Student: What surface does this nanobody cover on its target, the ethyl tert-butyl ether degradation protein EthD from an unclassified Microbacterium?
The target sequence is MSDTEVKGLLMVQMEVAPEDVAELDAWYWEEHIPERLACPGFLSARRFQMADGSPKFVALYELDGIGALETSEYRHVIENSTARTKAVGRMATITRVEYVELHDPAPQGEPAAP
The starting nanobody is QVKLQESGGGLVQPGGSLRLSCASSVPVSSLITMGWYRQAPGKQRELVAGISRRGRTKYADSVKGRFTISRDDAKNTVFLQMNSLTTEDTAVYYCNALYRENGIIKMYWGQGTQVTVSS

Computed backbone of the complex, before any changes:
């Protein structure tokens, strides 16, 4: 199988009221990240908070390719979100952006992969 | 790297019970979550049960009241007790776990164990 598709990145930023931070965090760890990383093509996740400590968070998902966002498995979890996920959606301001990985120029004479 | 090994699958009659085990190569207390998924032939893999580090559990609607997930930190093992089995429960069952290393969170899967519910 060819793996020539460039990698992708899904960025999801969520801002919540301070009193909702604990539930946002619990939901991410207990439900959302496991659900996403169980989808084909979701390789890893990292989470960050705004450096000033405000209740604004970003989750970064490394994707095997942007096509990971078009699989039937991903579509299923999006279309069948849990009541908990819907509640998080109501409490958060969400920004979602998709990126493709940029490549360095290939070294001249790069050897063929075995 | 986290290695997960399932055991306890097999053939069982409808109405019967099985207990699946998933042994972890790292302390289960160091995992973010552990869970069980299943996949029947021709179907998508689906969540069956999950358990968090703090012990919060979740279940698919189709198994609530019949299945119980638990963990034993001393044995580095997560269990799935499956009661009142029906033919609809026939599938390969996979253990999985979330693990964070150097700020990066990845999912790890076992190789699966077959559960067959048949007369």
């Amino acid at each position: 199988m060819s793996d020539t598709e460039v990698k992708g990145l899904l960025m999801v930023q969520m801002e919540v009221a301070p009193e909702d931070v604990a539930e946002l965090d619990a939901w991410y760890w207990e439900e959302h990240i496991p659900e996403r990383l169980a989808c084909p093509g979701f390789l890893s996740a990292r989470r960050f908070q705004m450096a000033d400590g405000s209740p604004k968070f970003v989750a970064l998902y490394e994707l095997d390719g942007i096509g990971a966002l078009e699989t039937s498995e991903y579509r299923h979890v999006i279309e069948n979100s849990t009541a908990r996920t819907k509640a998080v959606g109501r409490m958060a301001t969400i920004t979602r952006v998709e990126y493709v990985e940029l490549h360095d120029p290939a070294p001249q004479g790069e050897p063929a992969a075995p | 790297q986290v290695k997960l090994q399932e055991s306890g699958g097999g053939l069982v009659q409808p109405g019967g019970s099985l207990r699946l085990s998933c042994a972890s190569s790292v302390p289960v207390s160091s995992l973010i979550t552990m869970g069980w998924y299943r996949q029947a032939p021709g179907k998508q893999r689906e969540l069956v049960a999950g358990i968090s580090r703090r012990g919060r559990t979740k279940y698919a609607d189709s198994v609530k009241g019949r299945f119980t997930i638990s963990r034993d930190d001393a044995k580095n093992t997560v269990f799935l007790q499956m009661n009142s089995l029906t033919t609809e429960d026939t599938a390969v069952y996979y253990c999985n776990a979330l693990y964070r290393e150097n700020g990066i969170i990845k999912m790890y899967w076992g190789q699966g164990t077959q559960v067959t519910v048949s007369s």

Tutor: Mainly a helical stretch and a neighboring strand. The stretch offers hydrophobic W29, I33, P34, L37 and A38 beside acidic E30 and E31, while the strand offers S44, A45 and R46. The nanobody's CDR3 reaches both, with CDR1 at W29 and CDR2 by the glutamates. Numbering is sequential along each chain, with no antibody scheme. Every structure and binding outcome here is predicted, and none is measured.

Student: With the starting design as the reference, how does I32W/L98Y fare?

Tutor: It is far inferior by the score. Binder I32 in CDR1 rests against target W29, and L98 in CDR3 against I33, P34 and L37. The variant has no reliable pose. The larger rings may crowd the interface, but neither edit can be blamed individually.

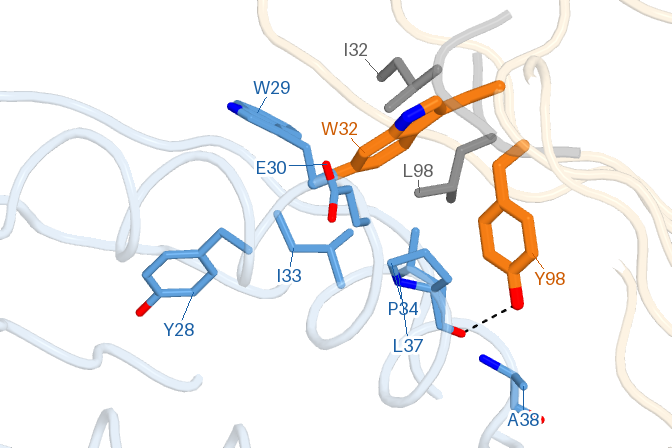
I32W/L98Y near target W29, I33, P34 and L37, with old side chains gray, new ones orange and target residues blue. In every panel, a dashed line is a polar contact in that particular model; the text counts only contacts that most of the models share.

Student: What about L98E/I105S?

Tutor: The calculation strongly disfavors it. Binder I105, also in CDR3, contacts target W29, I33 and A45 and pairs backbones with A45. The variant cannot be placed confidently, plausibly because a charge and a small polar group replace side chains facing hydrophobic surface.

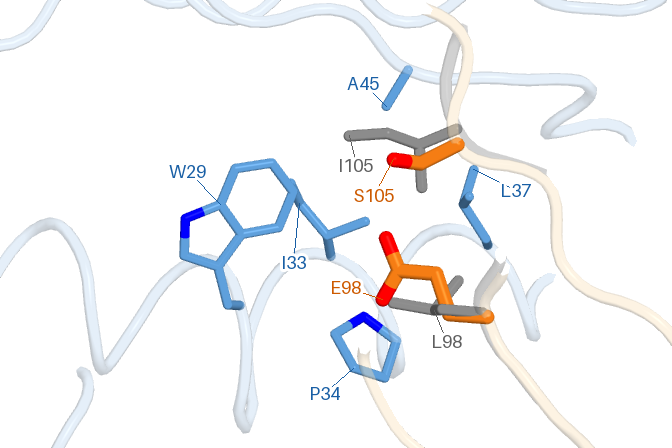
L98E/I105S laid onto the earlier design's pose, near target W29, I33, P34, L37 and A45.

Student: And I105Y/M107L, both in CDR3?

Tutor: This variant is superior by the score and becomes the reference. Binder Y105 keeps target W29 and the A45 backbone bond but leaves I33. L107 keeps methionine's contacts with L37 and A38 but leaves P34. Meanwhile, binder T33 gains E30 and P34, and L98 loses L37. The hydrophobic surfaces may fit better overall, though the credit belongs to the pair.

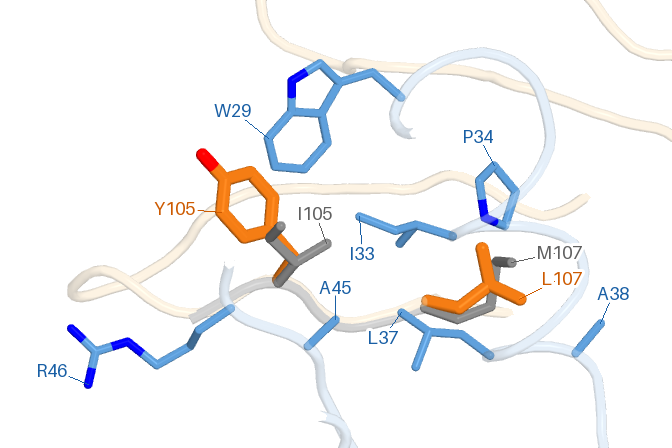
I105Y/M107L near target W29, I33, P34, L37, A38 and A45.

Student: What does T33A/L107F do?

Tutor: It is heavily disfavored by the calculation. Binder T33 in CDR1 lies against target E30 and P34, and L107 against L37 and A38. With one shrunk and the other enlarged, no dependable pose emerges, and this variant cannot separate their effects.

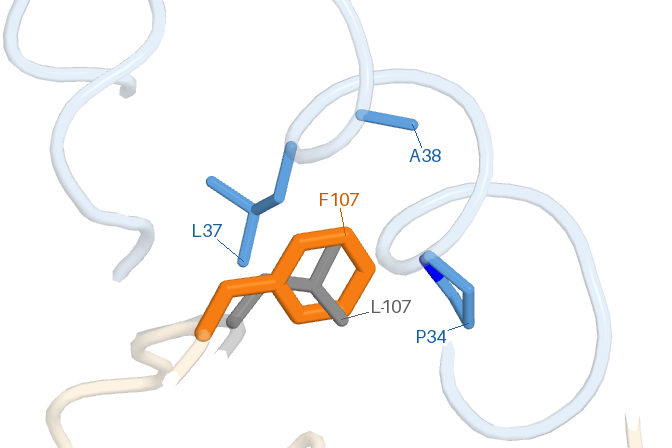
The L107F edit near target P34, L37 and A38.

Student: How about G103Q in CDR3?

Tutor: By the score, it is much inferior. The glycine only grazes target R46, and glutamine just brushes A45 and R46, while binder R56 loses contact with E30. The longer side chain gains little, but these contacts hardly explain so large a drop.

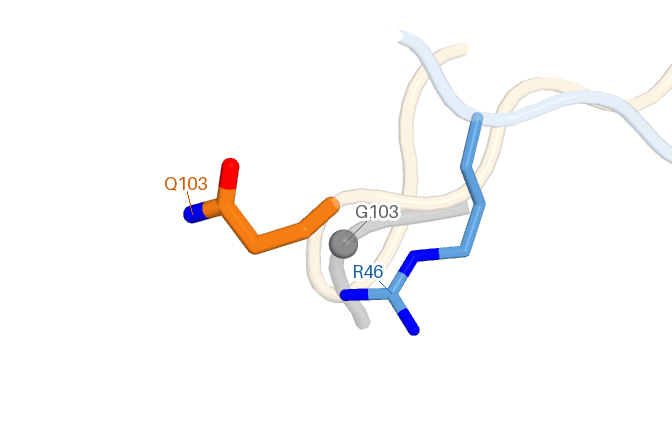
G103Q near target R46.

Student: What happens with K58R in CDR2?

Tutor: The calculation favors it, so R58 joins the reference. Lysine's salt bridge with target E31 gives way to arginine lying against that residue, and binder R56 loses E30. Arginine keeps a positive charge near the acidic patch, and its broad, flat tip may cover E31 better.

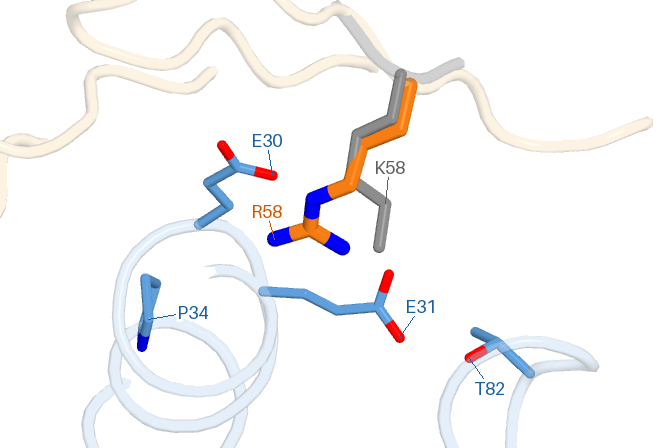
K58R near target E30, E31 and P34.

Student: And L98M/Y105K?

Tutor: That pair is far inferior by the score. In the reference, binder L98 meets target I33 and P34, while Y105 meets W29 and A45. The variant's placement is uncertain. Trading a branched side chain and a ring for flexible chains, one charged, may loosen the fit.

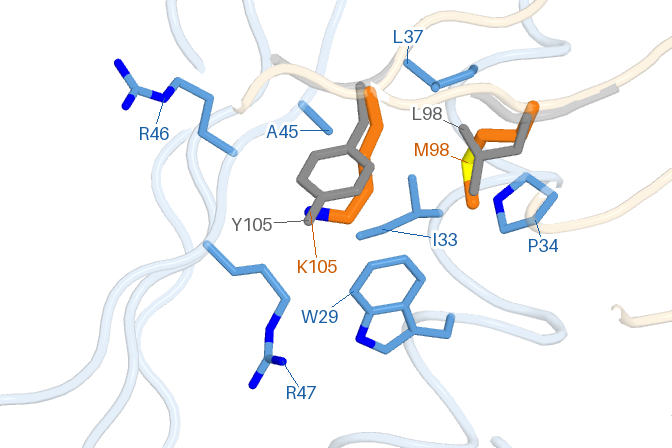
L98M/Y105K near target W29, I33, P34 and A45.

Student: What does T33R give?

Tutor: A variant that the calculation sharply disfavors. Arginine keeps threonine's contacts with target E30 and P34 and adds a hydrogen bond to the E30 backbone, while framework Q44 of the binder loses target S72. Its bulk may shift the nanobody, so an added bond need not mean a better design.

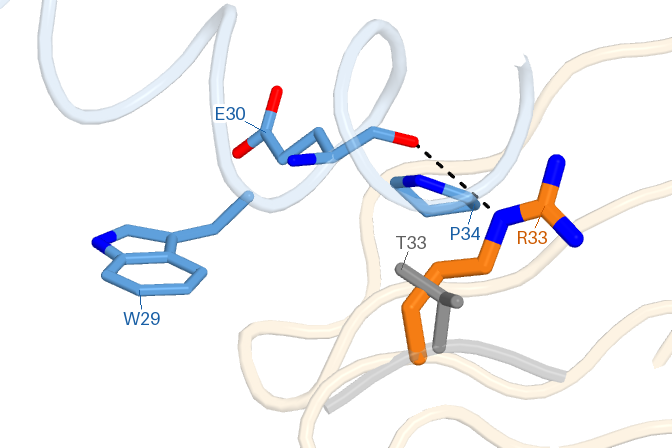
T33R near target W29, E30 and P34.

Student: How does Y105H compare?

Tutor: It is level with the reference by the score, so tyrosine stays. Histidine retains target W29, A45 and the backbone pairing, and adds a hydrogen bond to the A45 backbone. Binder R56 regains E30 as T33 loses it. Either ring seems to serve.

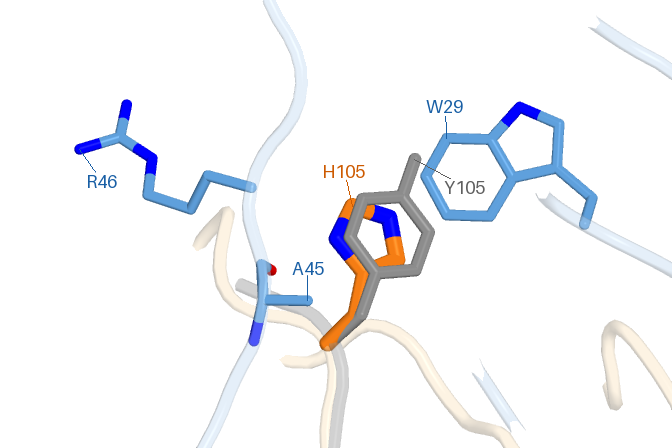
Y105H near target W29, A45 and R46.

Student: And L98I?

Tutor: The calculation disfavors it by a wide margin. Isoleucine keeps target I33 and P34 and adds L37. Binder R54 gains a salt bridge with E30, while Q44 loses S72. The contacts do not account for the loss, though branching closer to the backbone may fit poorly here.

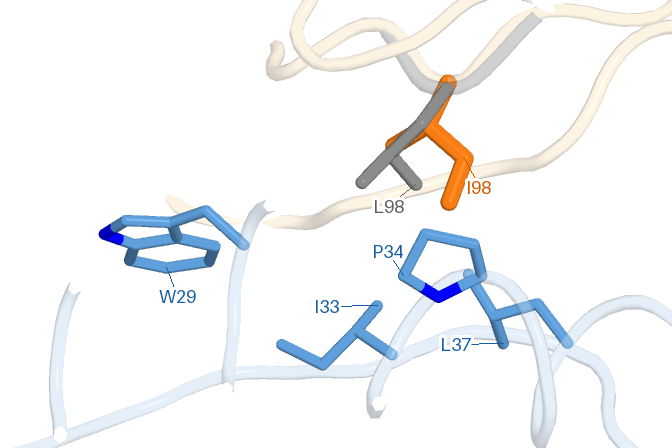
L98I near target W29, I33, P34 and L37.

Student: What about L107F alone?

Tutor: It is greatly inferior by the score. Leucine sits against target L37 and A38, whereas phenylalanine leaves the complex without a trustworthy pose, perhaps for lack of room. This edit could by itself explain the T33A/L107F result, leaving T33A unjudged.

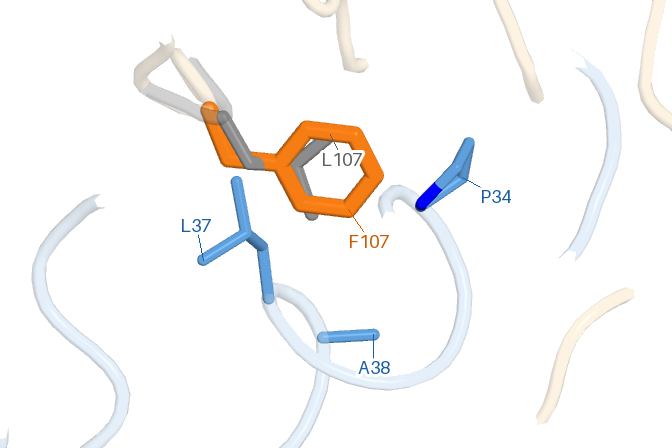
L107F near target P34, L37 and A38.

Student: How does L98R/L107A fare?

Tutor: The calculation strongly disfavors this pair, and its pose is unreliable. The two binder leucines cover target I33, P34, L37 and A38. Bringing a charge to that patch while trimming its cover probably suits it poorly, but the edits' shares are unknown.

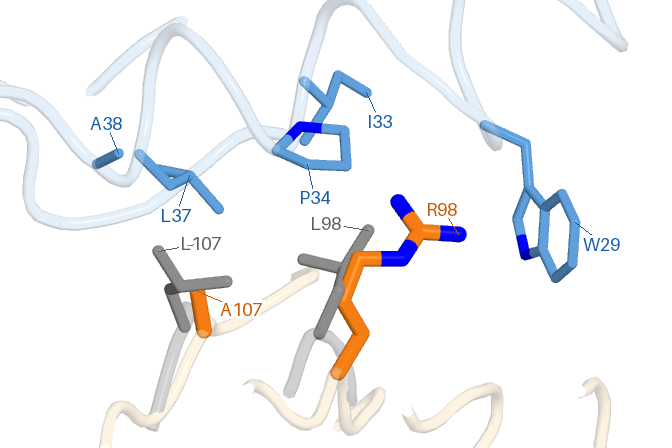
L98R/L107A near target I33, P34, L37 and A38.

Student: What does T33S do?

Tutor: The score is about unchanged, and threonine stays. Where threonine rests on target E30 and P34, serine only skims them and W29. Binder R56 picks up E30, and R58 hydrogen-bonds to the E30 backbone, which may compensate for the missing methyl group.

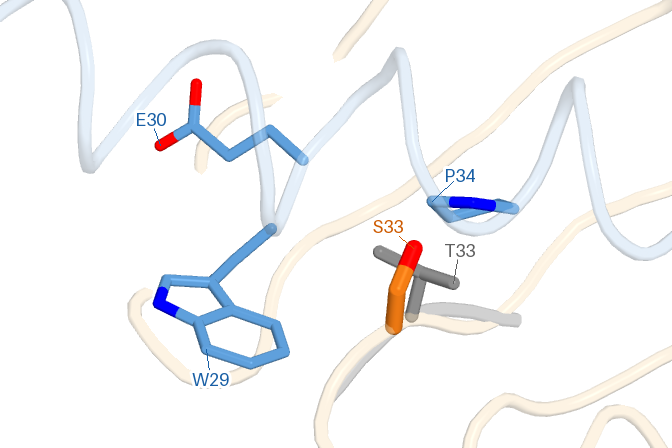
T33S near target W29, E30 and P34.

Student: And G103P?

Tutor: It is neither favored nor disfavored by the calculation, so glycine remains. Proline turns a glancing contact with target R46 into a fuller one. Binder R56 gains E30 and L107 gains P34, but Q44 loses S72 and E73, and K106 loses S44. These changes may cancel. Evidently the loop accepts a compact ring more readily than glutamine.

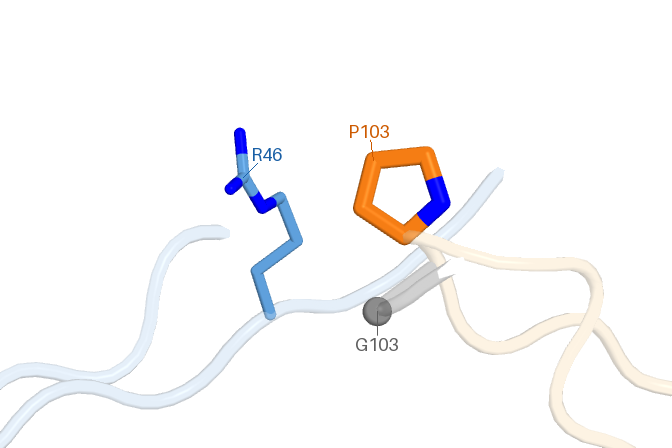
G103P near target R46.

Student: What about I32L?

Tutor: By the score it is superior, and L32 enters the reference. Like isoleucine, leucine lies against target W29, but its neighbors rearrange. Binder T33 and S52 gain W29, and S52 hydrogen-bonds to E30, while T33 leaves P34 and Y105 leaves W29. The gain may come from CDR1 and CDR2 settling around the tryptophan.

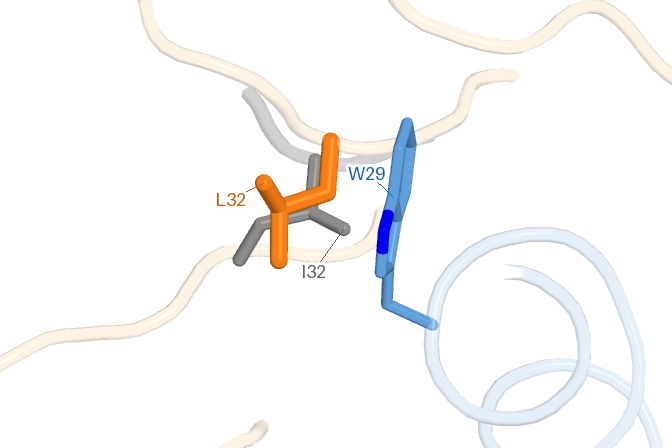
I32L near target W29.

Student: How does K106R in CDR3 compare?

Tutor: It ties by the score, and lysine is kept. Both side chains lie against target S44, so these long, positive residues appear interchangeable here.

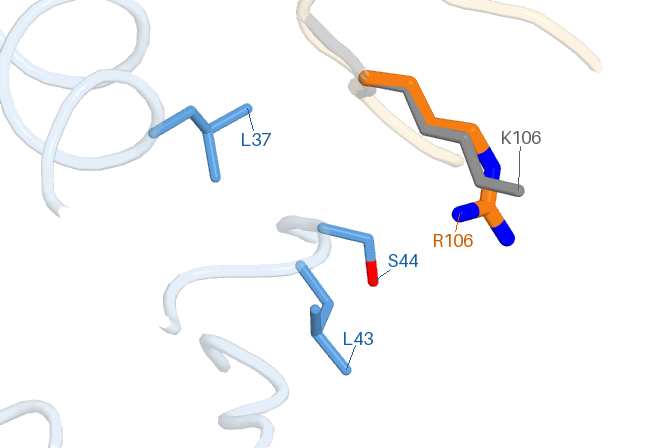
K106R near target L37, L43 and S44.

Student: And L32A/Y99D?

Tutor: The calculation has no real preference, so the reference stands. Alanine makes only faint contact with target W29, but binder Y105 returns to that ring, possibly making up for the leucine. Position 99 in CDR3 has no lasting target contact as either tyrosine or aspartate.

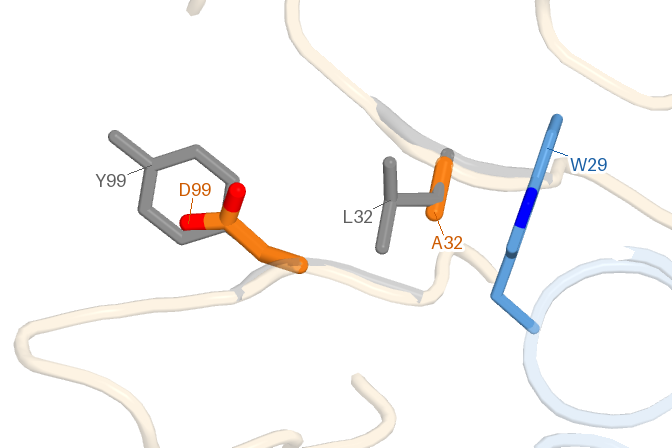
L32A/Y99D near target W29.

Student: Which design is best overall?

Tutor: The one carrying I32L/K58R/I105Y/M107L, which is far superior to the start by the score and has a confidently predicted interface.
Its sequence is QVKLQESGGGLVQPGGSLRLSCASSVPVSSLLTMGWYRQAPGKQRELVAGISRRGRTRYADSVKGRFTISRDDAKNTVFLQMNSLTTEDTAVYYCNALYRENGIYKLYWGQGTQVTVSS

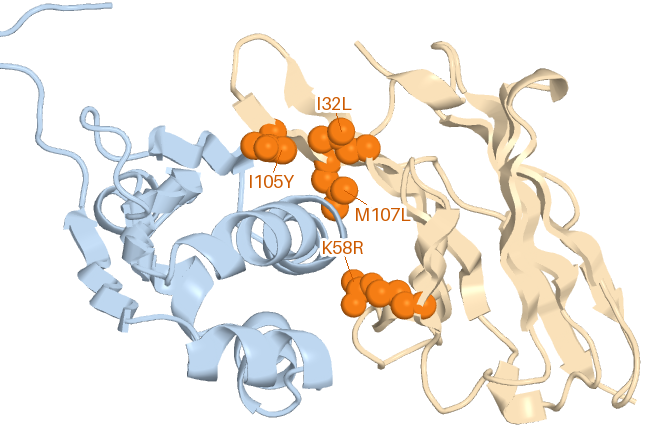
The whole final complex, with the target pale blue, the binder pale orange and side chains that differ from the start as orange spheres.

Student: So what does this target want from a binder?

Tutor: The predictions favor aliphatic cover on the helical patch: binder L98 against target I33 and P34, and L107 against P34, L37 and A38, with framework Y37 and W109 also meeting A38. Along the strand, they favor keeping the backbone bond from binder position 105 to target A45, with tyrosine or histidine there. Beside it, I104 contacts target R46, and lysine or arginine at 106 contacts S44.

Around target W29, the preference is for leucine at binder position 32, although alanine is tolerated alongside Y99D, and for a small threonine or serine at 33. The acidic patch suits polar and positive partners: in the final model, binder S52 hydrogen-bonds to E30, R54 forms a salt bridge with E30, and R58 forms one with E31.

The predictions argue against arginine at binder position 33, glutamine at 103 and phenylalanine at 107. They also favor leaving L98 alone: every variant that changes it is far inferior, even the one that only swaps in isoleucine.